Design review of an antibody Fv against a DUF2508 domain-containing protein

The starting design was an antibody Fv seated against the helices of a DUF2508 domain-containing protein from Sporosarcina newyorkensis. Every structure and binding effect described here came from computation rather than measurement.

Target: MLFGKKNKLKKEYDDRLRDLMLEAKEDWERAREVESYINDYDEDVLTQRKMAECRYFYLFREAKIRNLGNG

Starting design: VH: QVQLQQSGPELVRPGVSVKISCKGSGYTFTYNSMHWVKQSHAESLEWIGVIRPRDGRINYNQKFKDKATMTVDISSSTAYLELARLTSEDSAIYYCAREDFRTFSPVYWGQGTLVTVSS VL: DIVMTQTPKFLLVSAGDKVTITCKASQSDGYFVTWYQQKPGQSPKLLIYYNSIRHTGVPDRFTGSGYGTDFTFTISTVQAEDLAVYFCQQGLFAPGTFGGGTKVEIK

A model of the two together, with the target as the first chain:
């Protein structure tokens, strides 16, 4: 019973972290795509891509620390 | 464990179509995008495209746009690759391969499906 | 499309040798390079992604480096089980283009 409850909480946290990583991954992909269409330097576009990249790798590090499974 | 089980080998005549299946297990099918890759020989890997099962978003390699159709069936956790109007140039091993949350590149590969087009 | 030019196409080496494989991208790819190993009769296996990050369980002798257009994959001390074809792949946006492969044989 206690082990089942602990496993349920771990699964819920891991599922949430996967969702956040998926969202961040998609946001970063979109920001890179927008940047690819710009011929000239644009500080706002570059900043948005850098911010999206930072959010993704923050979650990437969390997933590594928590040994997030691939399922 | 994450597993991708592909359908068996196909021996077909030119001009017909073939549909290859790739069943995913050991993970939530909608979480990660599925790639398809063609291997014509030992030193030739060609990216066909990627499909995101959650919403069906697809990116094709332009070379394969008129040859290949990727679909998914979420209820059976299965991805499909249909190859149209086969010629001898389509003879190859075809792989499905799933991304990891940590990369945009395929990490988990199916065993491959050999397609042989004979005259 | 980004063309990935992989060299050399073939290496015959002795166990314990250092192996160096290079991929050049036709356009800047940042750090979005992935390296795969394919042993005879097997599916490709991801070794390194984001240029330099080893996948779980990949031994330390496998390393990747580079940025932009010039990428290097190294096996520091090659072992008999490293006999395979190695591929690079760029992965910034579609299409995810593969290099032409490098066959590594151990004498």
């Amino acid at each position: 019973m206690l082990f089942g409850k602990k496993n349920k909480l771990k699964k819920e946290y891991d599922d949430r972290l996967r969702d956040l990583m998926l969202e961040a991954k998609e946001d970063w992909e979109r920001a890179r795509e927008v940047e690819s269409y710009i011929n000239d330097y644009d500080e706002d576009v570059l900043t948005q891509r850098k911010m999206a990249e930072c959010r993704y790798f923050y979650l990437f590090r969390e997933a590594k620390i928590r040994n997030l499974g691939n399922g | 464990q994450v597993q991708l089980q592909q359908s068996g080998p196909e021996l077909v005549r030119p001009g017909v179509s073939v549909k290859i299946s790739c069943k995913g297990s050991g993970y939530t099918f909608t979480y990660n995008s599925m790639h398809w890759v063609k291997q014509s020989h030992a030193e030739s890997l060609e990216w066909i495209g990627v499909i995101r099962p959650r919403d069906g978003r697809i990116n094709y390699n332009q070379k394969f746009k008129d040859k290949a159709t990727m679909t998914v069936d979420i209820s059976s956790s299965t991805a499909y690759l249909e190859l149209a109007r086969l010629t001898s140039e389509d003879s190859a091993i075809y792989y499905c391969a799933r991304e990891d949350f940590r990369t945009f590149s395929p990490v988990y590969w199916g065993q491959g499906t050999l397609v042989t087009v004979s005259s | 499309d980004i063309v990935m030019t992989q060299t050399p196409k073939f290496l015959l080496v002795s166990a314990g040798d250092k192996v160096t494989i290079t991929c050049k991208a036709s356009q800047s790819d940042g750090y979005f390079v992935t390296w795969y190993q394919q042993k005879p009769g097997q599916s490709p296996k991801l070794l390194i992604y984001y240029n330099s990050i080893r996948h779980t369980g990949v031994p330390d002798r496998f390393t990747g480096s580079g940025y932009g257009t010039d990428f290097t994959f190294t096996i520091s001390t090659v072992q008999a089980e490293d006999l395979a074809v190695y591929f690079c792949q760029q992965g910034l946006f579609a299409p995810g283009t593969f290099g032409g492969g490098t066959k590594v044989e151990i004498k």

Numbering runs sequentially along each chain. Heavy CDR-H3 lay centrally, with R102 on target F60 and F104 on target K25, W28, E29 and R32. Heavy R52, R54 and R57 formed salt bridges with target E26 and E33, while light Y31, F32, Y49 and Y50 covered the aromatic face of target W28, Y56, F57 and F60. Each trial was compared with the template, the best design up to that point.

Trial 1, heavy R102F, was flagged as a possible affinity gain and became the template. In CDR-H3, the arginine had packed only on target F60. The phenylalanine kept the backbone hydrogen bond to target Y56 and, as the pose shifted, packed on target M21, F60, A63, K64 and L68. A neutral ring probably suited this largely nonpolar patch better than a positive charge beside K64.

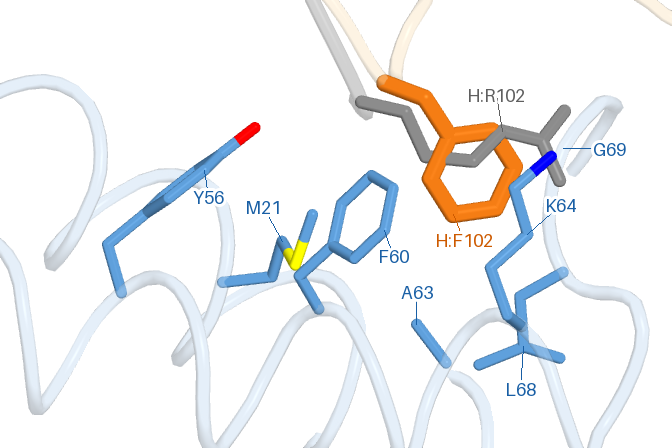
Heavy R102F among target M21, Y56, F60, A63, K64 and L68, with the old side chain gray, the new one orange and the target blue. These views use one predicted model apiece and draw its polar contacts as dashes; the discussion ignores those that don't recur across predictions.

Trial 2 paired heavy R52F with light L92Y, and the predicted verdict was neutral for binding. In CDR-H2, heavy F52 traded salt bridges with target E26 and E29 for packing on E29. In CDR-L3, light Y92 extended the leucine's contact with target W28 to R32, R49 and E53, adding hydrogen bonds. Gains and losses may have cancelled, or both been small. The template stayed.

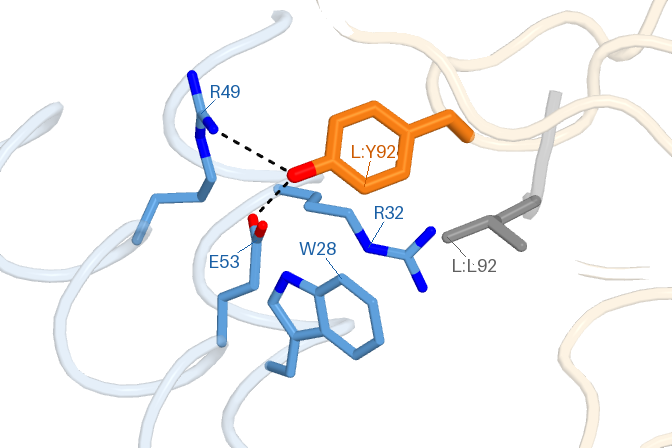
Light L92Y beside target W28, R32, R49 and E53.

In trial 3, heavy R54S with heavy F102S appeared to impair predicted binding and was dropped. No reliable pose emerged, so the new contacts were unknown. The pair removed both a salt bridge to target E26 and the ring in the nonpolar patch, and either loss could have mattered.

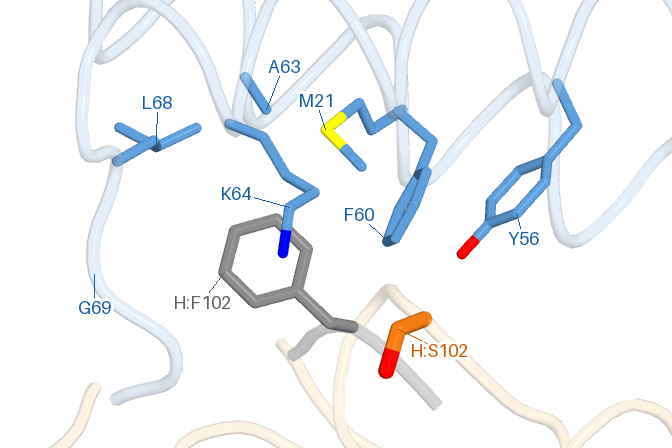
Heavy F102S with target M21, Y56, F60, A63, K64 and L68.

Trial 4, light L92Y alone, left the binder neither more nor less potent in the prediction. The tyrosine left target W28, packed on R32 and R49, and hydrogen-bonded to R49, while heavy R52 lost its bridge to target E29. The new contacts brought no net benefit, which suggested that heavy R52F had also cost little. The template was unchanged.

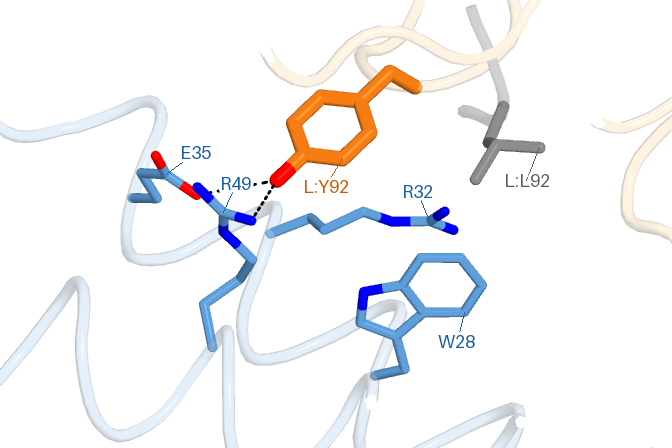
Light L92Y near target W28, R32, E35 and R49.

Taken on its own in trial 5, light Y50V was predicted to disfavor binding and was set aside. This CDR-L2 tyrosine had hydrogen-bonded to target Y56 and packed on Y56, F57 and F60. Valine only grazed F57, presumably being too short to cover the aromatic face, and it had no hydroxyl to offer.

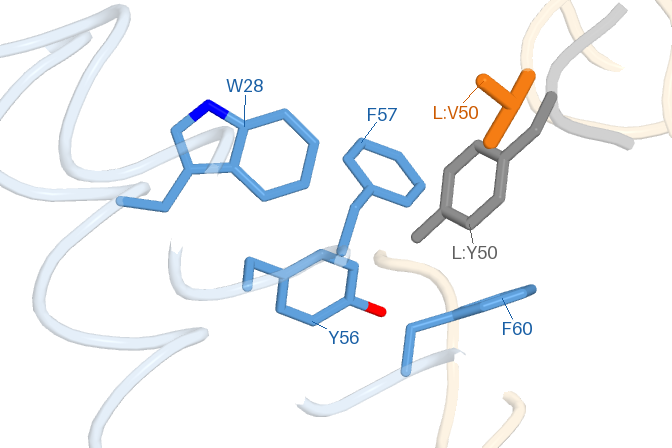
Light Y50V facing target W28, Y56, F57 and F60.

With heavy Y31D and heavy F101L in trial 6, the binder was expected to grip more tightly, and both replacements entered the template. In CDR-H1, heavy D31 packed on target L22, where the tyrosine had lacked a steady contact. Heavy L101 kept the phenylalanine's contacts with target R18, M21, L22 and L68. Leucine may have fitted that surface more comfortably, but neither replacement could be credited separately.

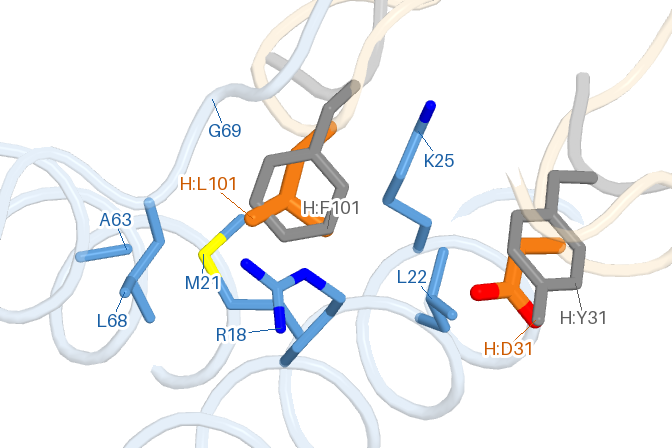
Heavy F101L and Y31D near target R18, M21, L22 and L68.

Trial 7, heavy D100N with heavy L101N, was flagged as a possible large affinity loss and discarded. Heavy D100's backbone hydrogen bond to target K25 gave way to packing on G69, and heavy N101 retained only target R18. The pose moved, and heavy R54 lost its bridge to target E26. A polar amide was probably a poor partner for target M21, L22 and L68, though losing the aspartate may also have contributed.

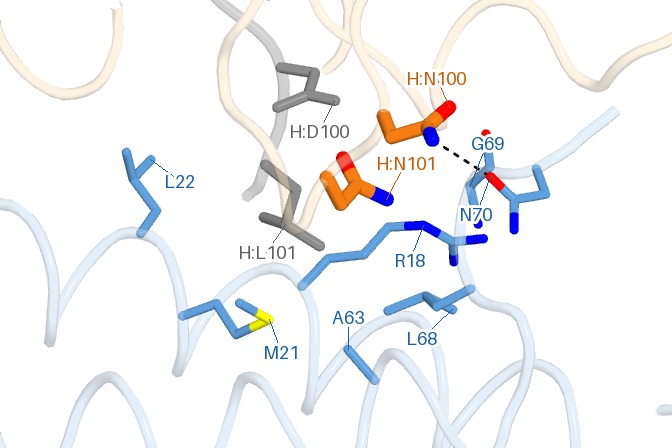
Heavy L101N and D100N near target R18, M21, L22, L68 and G69.

For trial 8, heavy G56L with heavy F102N, the computed verdict was strongly destabilizing for binding, and the template stood. Heavy position 56, in CDR-H2, made no steady contact before or after. Heavy N102 gave up the packing on target F60, A63, K64 and G69 and merely brushed M21 and Y56. The vacated patch was the likelier cause, although replacing glycine could have strained its loop.

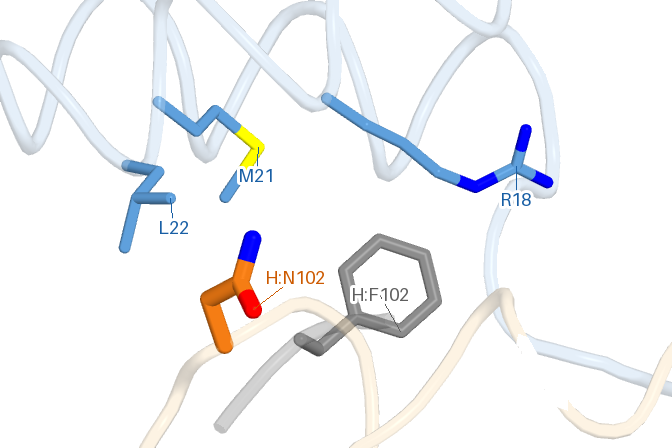
Heavy F102N near target R18, M21 and L22, with the old binder laid onto the new pose.

In trial 9, heavy D100W appeared to impair predicted binding severely and was rejected. The tryptophan packed on target F60, K64 and G69 and hydrogen-bonded to the G69 backbone, but the backbone bond to target K25 vanished. The pose shifted, pulling heavy R52 and R54 off target E26. Both replacements at heavy 100 had accompanied a moved pose, suggesting that aspartate helped hold CDR-H3 in place.

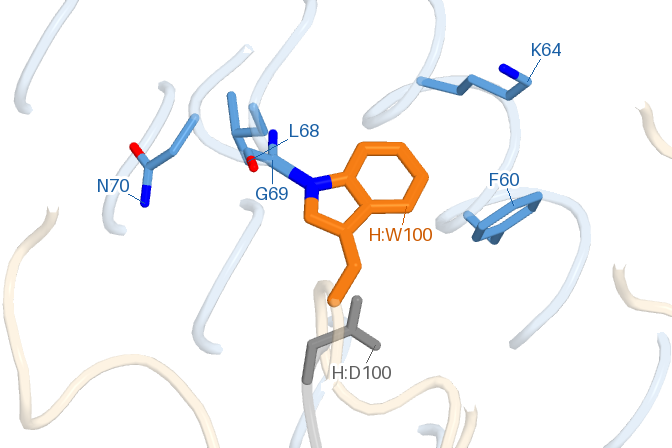
Heavy D100W beside target F60, K64, L68, G69 and N70.

Trial 10, heavy L101Y with heavy F104L, rendered the binder far less potent in the prediction and was not kept. Heavy Y101 retained the leucine's partners and added hydrogen bonds to target Y56 and G69, while heavy L104 still packed on target K25 and W28. Heavy R57 lost a bridge to target E29, but the contacts did not explain so large a drop.

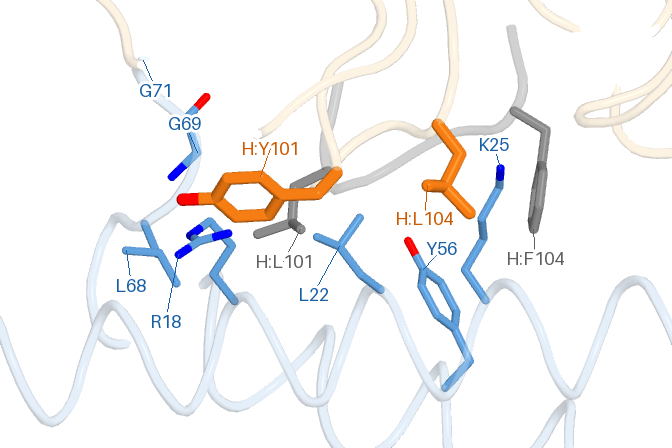
Heavy L101Y and F104L with target R18, L22, K25, Y56, L68 and G69.

By itself, light F93V in trial 11 looked binding-neutral in the model, leaving the template intact. The CDR-L3 phenylalanine had packed on target W28, E29 and R32, whereas valine made no steady contact. Heavy F104 picked up target E29, perhaps compensating for a ring that proved dispensable.

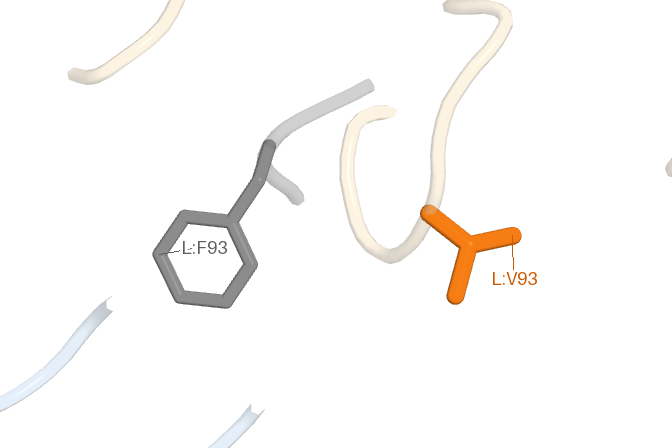
Light F93V, with the old binder laid onto the new pose and no target residue close enough to draw.

Once heavy R52Y and heavy F102M were made in trial 12, the predicted grip was looser than the template's, and neither was retained. Heavy Y52 lost the salt bridge and packing with target E26. Heavy M102 kept the phenylalanine's partners, though a flexible chain may have filled the patch less well. The two effects could not be separated.

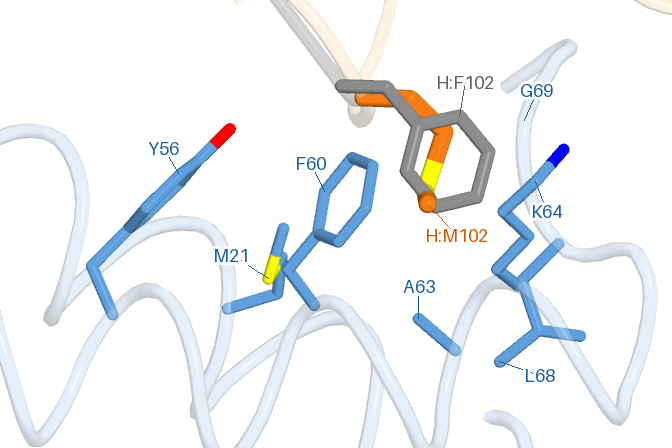
Heavy F102M among target M21, Y56, F60, A63, K64 and L68.

Trial 13, heavy D31E, was flagged as probably making no difference to affinity, so aspartate remained. Both acids packed on target L22, and the extra methylene found no new partner.

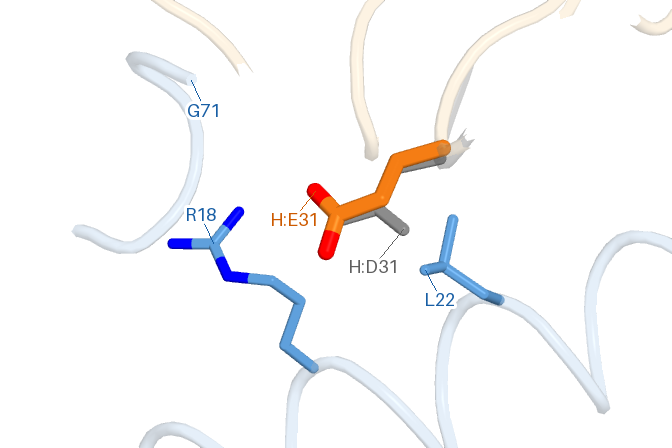
Heavy D31E near target R18, L22 and G71.

Trial 14 combined heavy N32H with light F93R, was judged stabilizing for binding in the model, and became the template. In CDR-H1, heavy N32 had only skimmed target L22, whereas histidine hydrogen-bonded to the backbone of target G71. Light R93 left target W28, E29 and R32 and just reached S36, while heavy F104 gained target E29 and R32. The new hydrogen bond was a plausible cause, but neither replacement was tested alone.

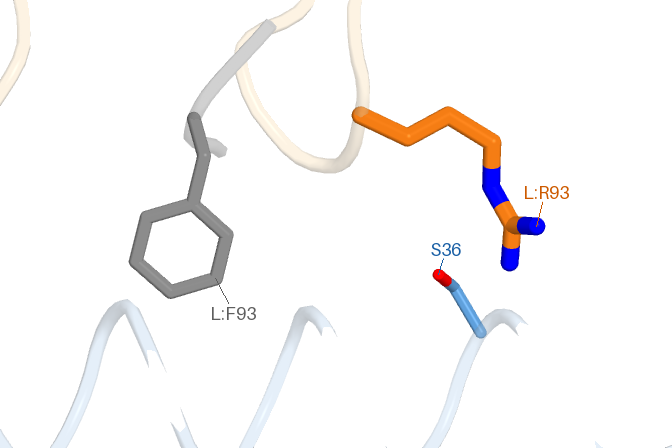
Light F93R near target S36, with the old binder laid onto the new pose.

In trial 15, light I53M appeared to have no effect on predicted binding and was not adopted. Both nonpolar side chains packed on target F60 from CDR-L2, apparently serving equally well.

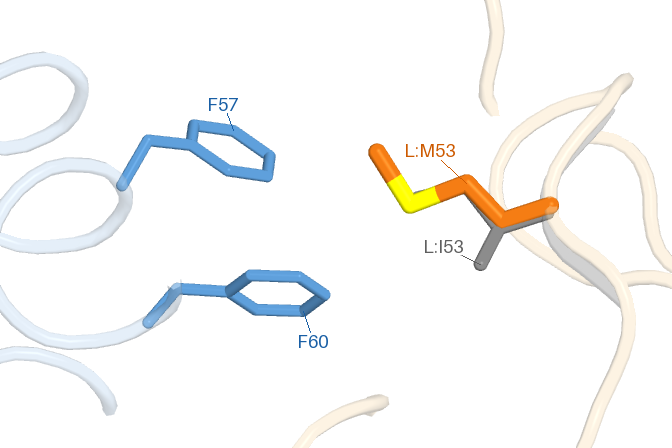
Light I53M beside target F57 and F60.

Trial 16, heavy R57M with light I53E, made the binder less potent in the prediction, and the template held. Heavy M57 lost the salt bridge to target E33 and found no steady partner. Light E53 still packed on target F60 and added a bridge to K64. That bridge may not have repaid the lost one, or the cost of placing a charge against a ring.

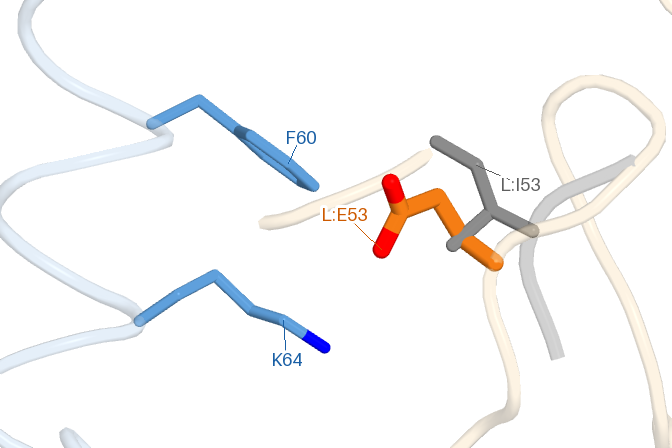
Light I53E beside target F60 and K64.

The best design overall came from trial 14 and carried heavy Y31D, N32H, F101L and R102F with light F93R. It was predicted to bind far better than the start, with moderate confidence in its modelled interface.

Final design: VH: QVQLQQSGPELVRPGVSVKISCKGSGYTFTDHSMHWVKQSHAESLEWIGVIRPRDGRINYNQKFKDKATMTVDISSSTAYLELARLTSEDSAIYYCAREDLFTFSPVYWGQGTLVTVSS VL: DIVMTQTPKFLLVSAGDKVTITCKASQSDGYFVTWYQQKPGQSPKLLIYYNSIRHTGVPDRFTGSGYGTDFTFTISTVQAEDLAVYFCQQGLRAPGTFGGGTKVEIK

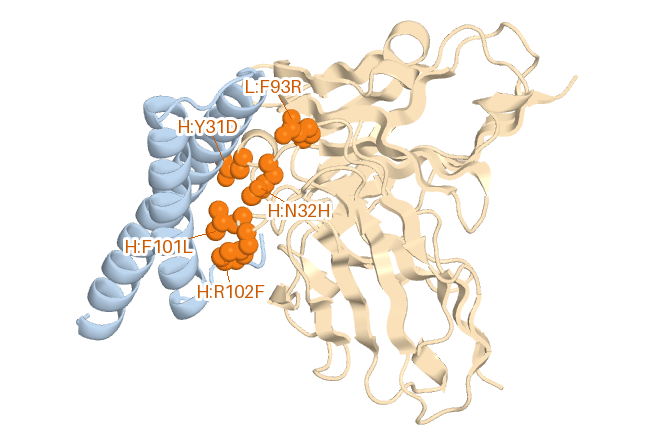
The whole final complex, with the target pale blue, the binder pale orange and the side chains that differ from the start as orange spheres.

For this target, the predictions favored a large nonpolar side chain at heavy 102, with phenylalanine the best tried, against target M21, F60, A63 and L68. They also favored tyrosine at light 50 over target Y56, F57 and F60, and aspartate at heavy 100. With less certainty, because the evidence came from paired replacements, they favored leucine at heavy 101 against target M21 and L22, phenylalanine at heavy 104, an acid at heavy 31, histidine at heavy 32 toward target G71, and arginine at heavy 57 facing target E33. Light 92 and 93 tolerated change, and light 53 accepted either nonpolar residue tried. The predictions argued against small polar residues at heavy 101 or 102, shortening light Y50, and adding bulk at heavy 100, even when that bulk brought new contacts.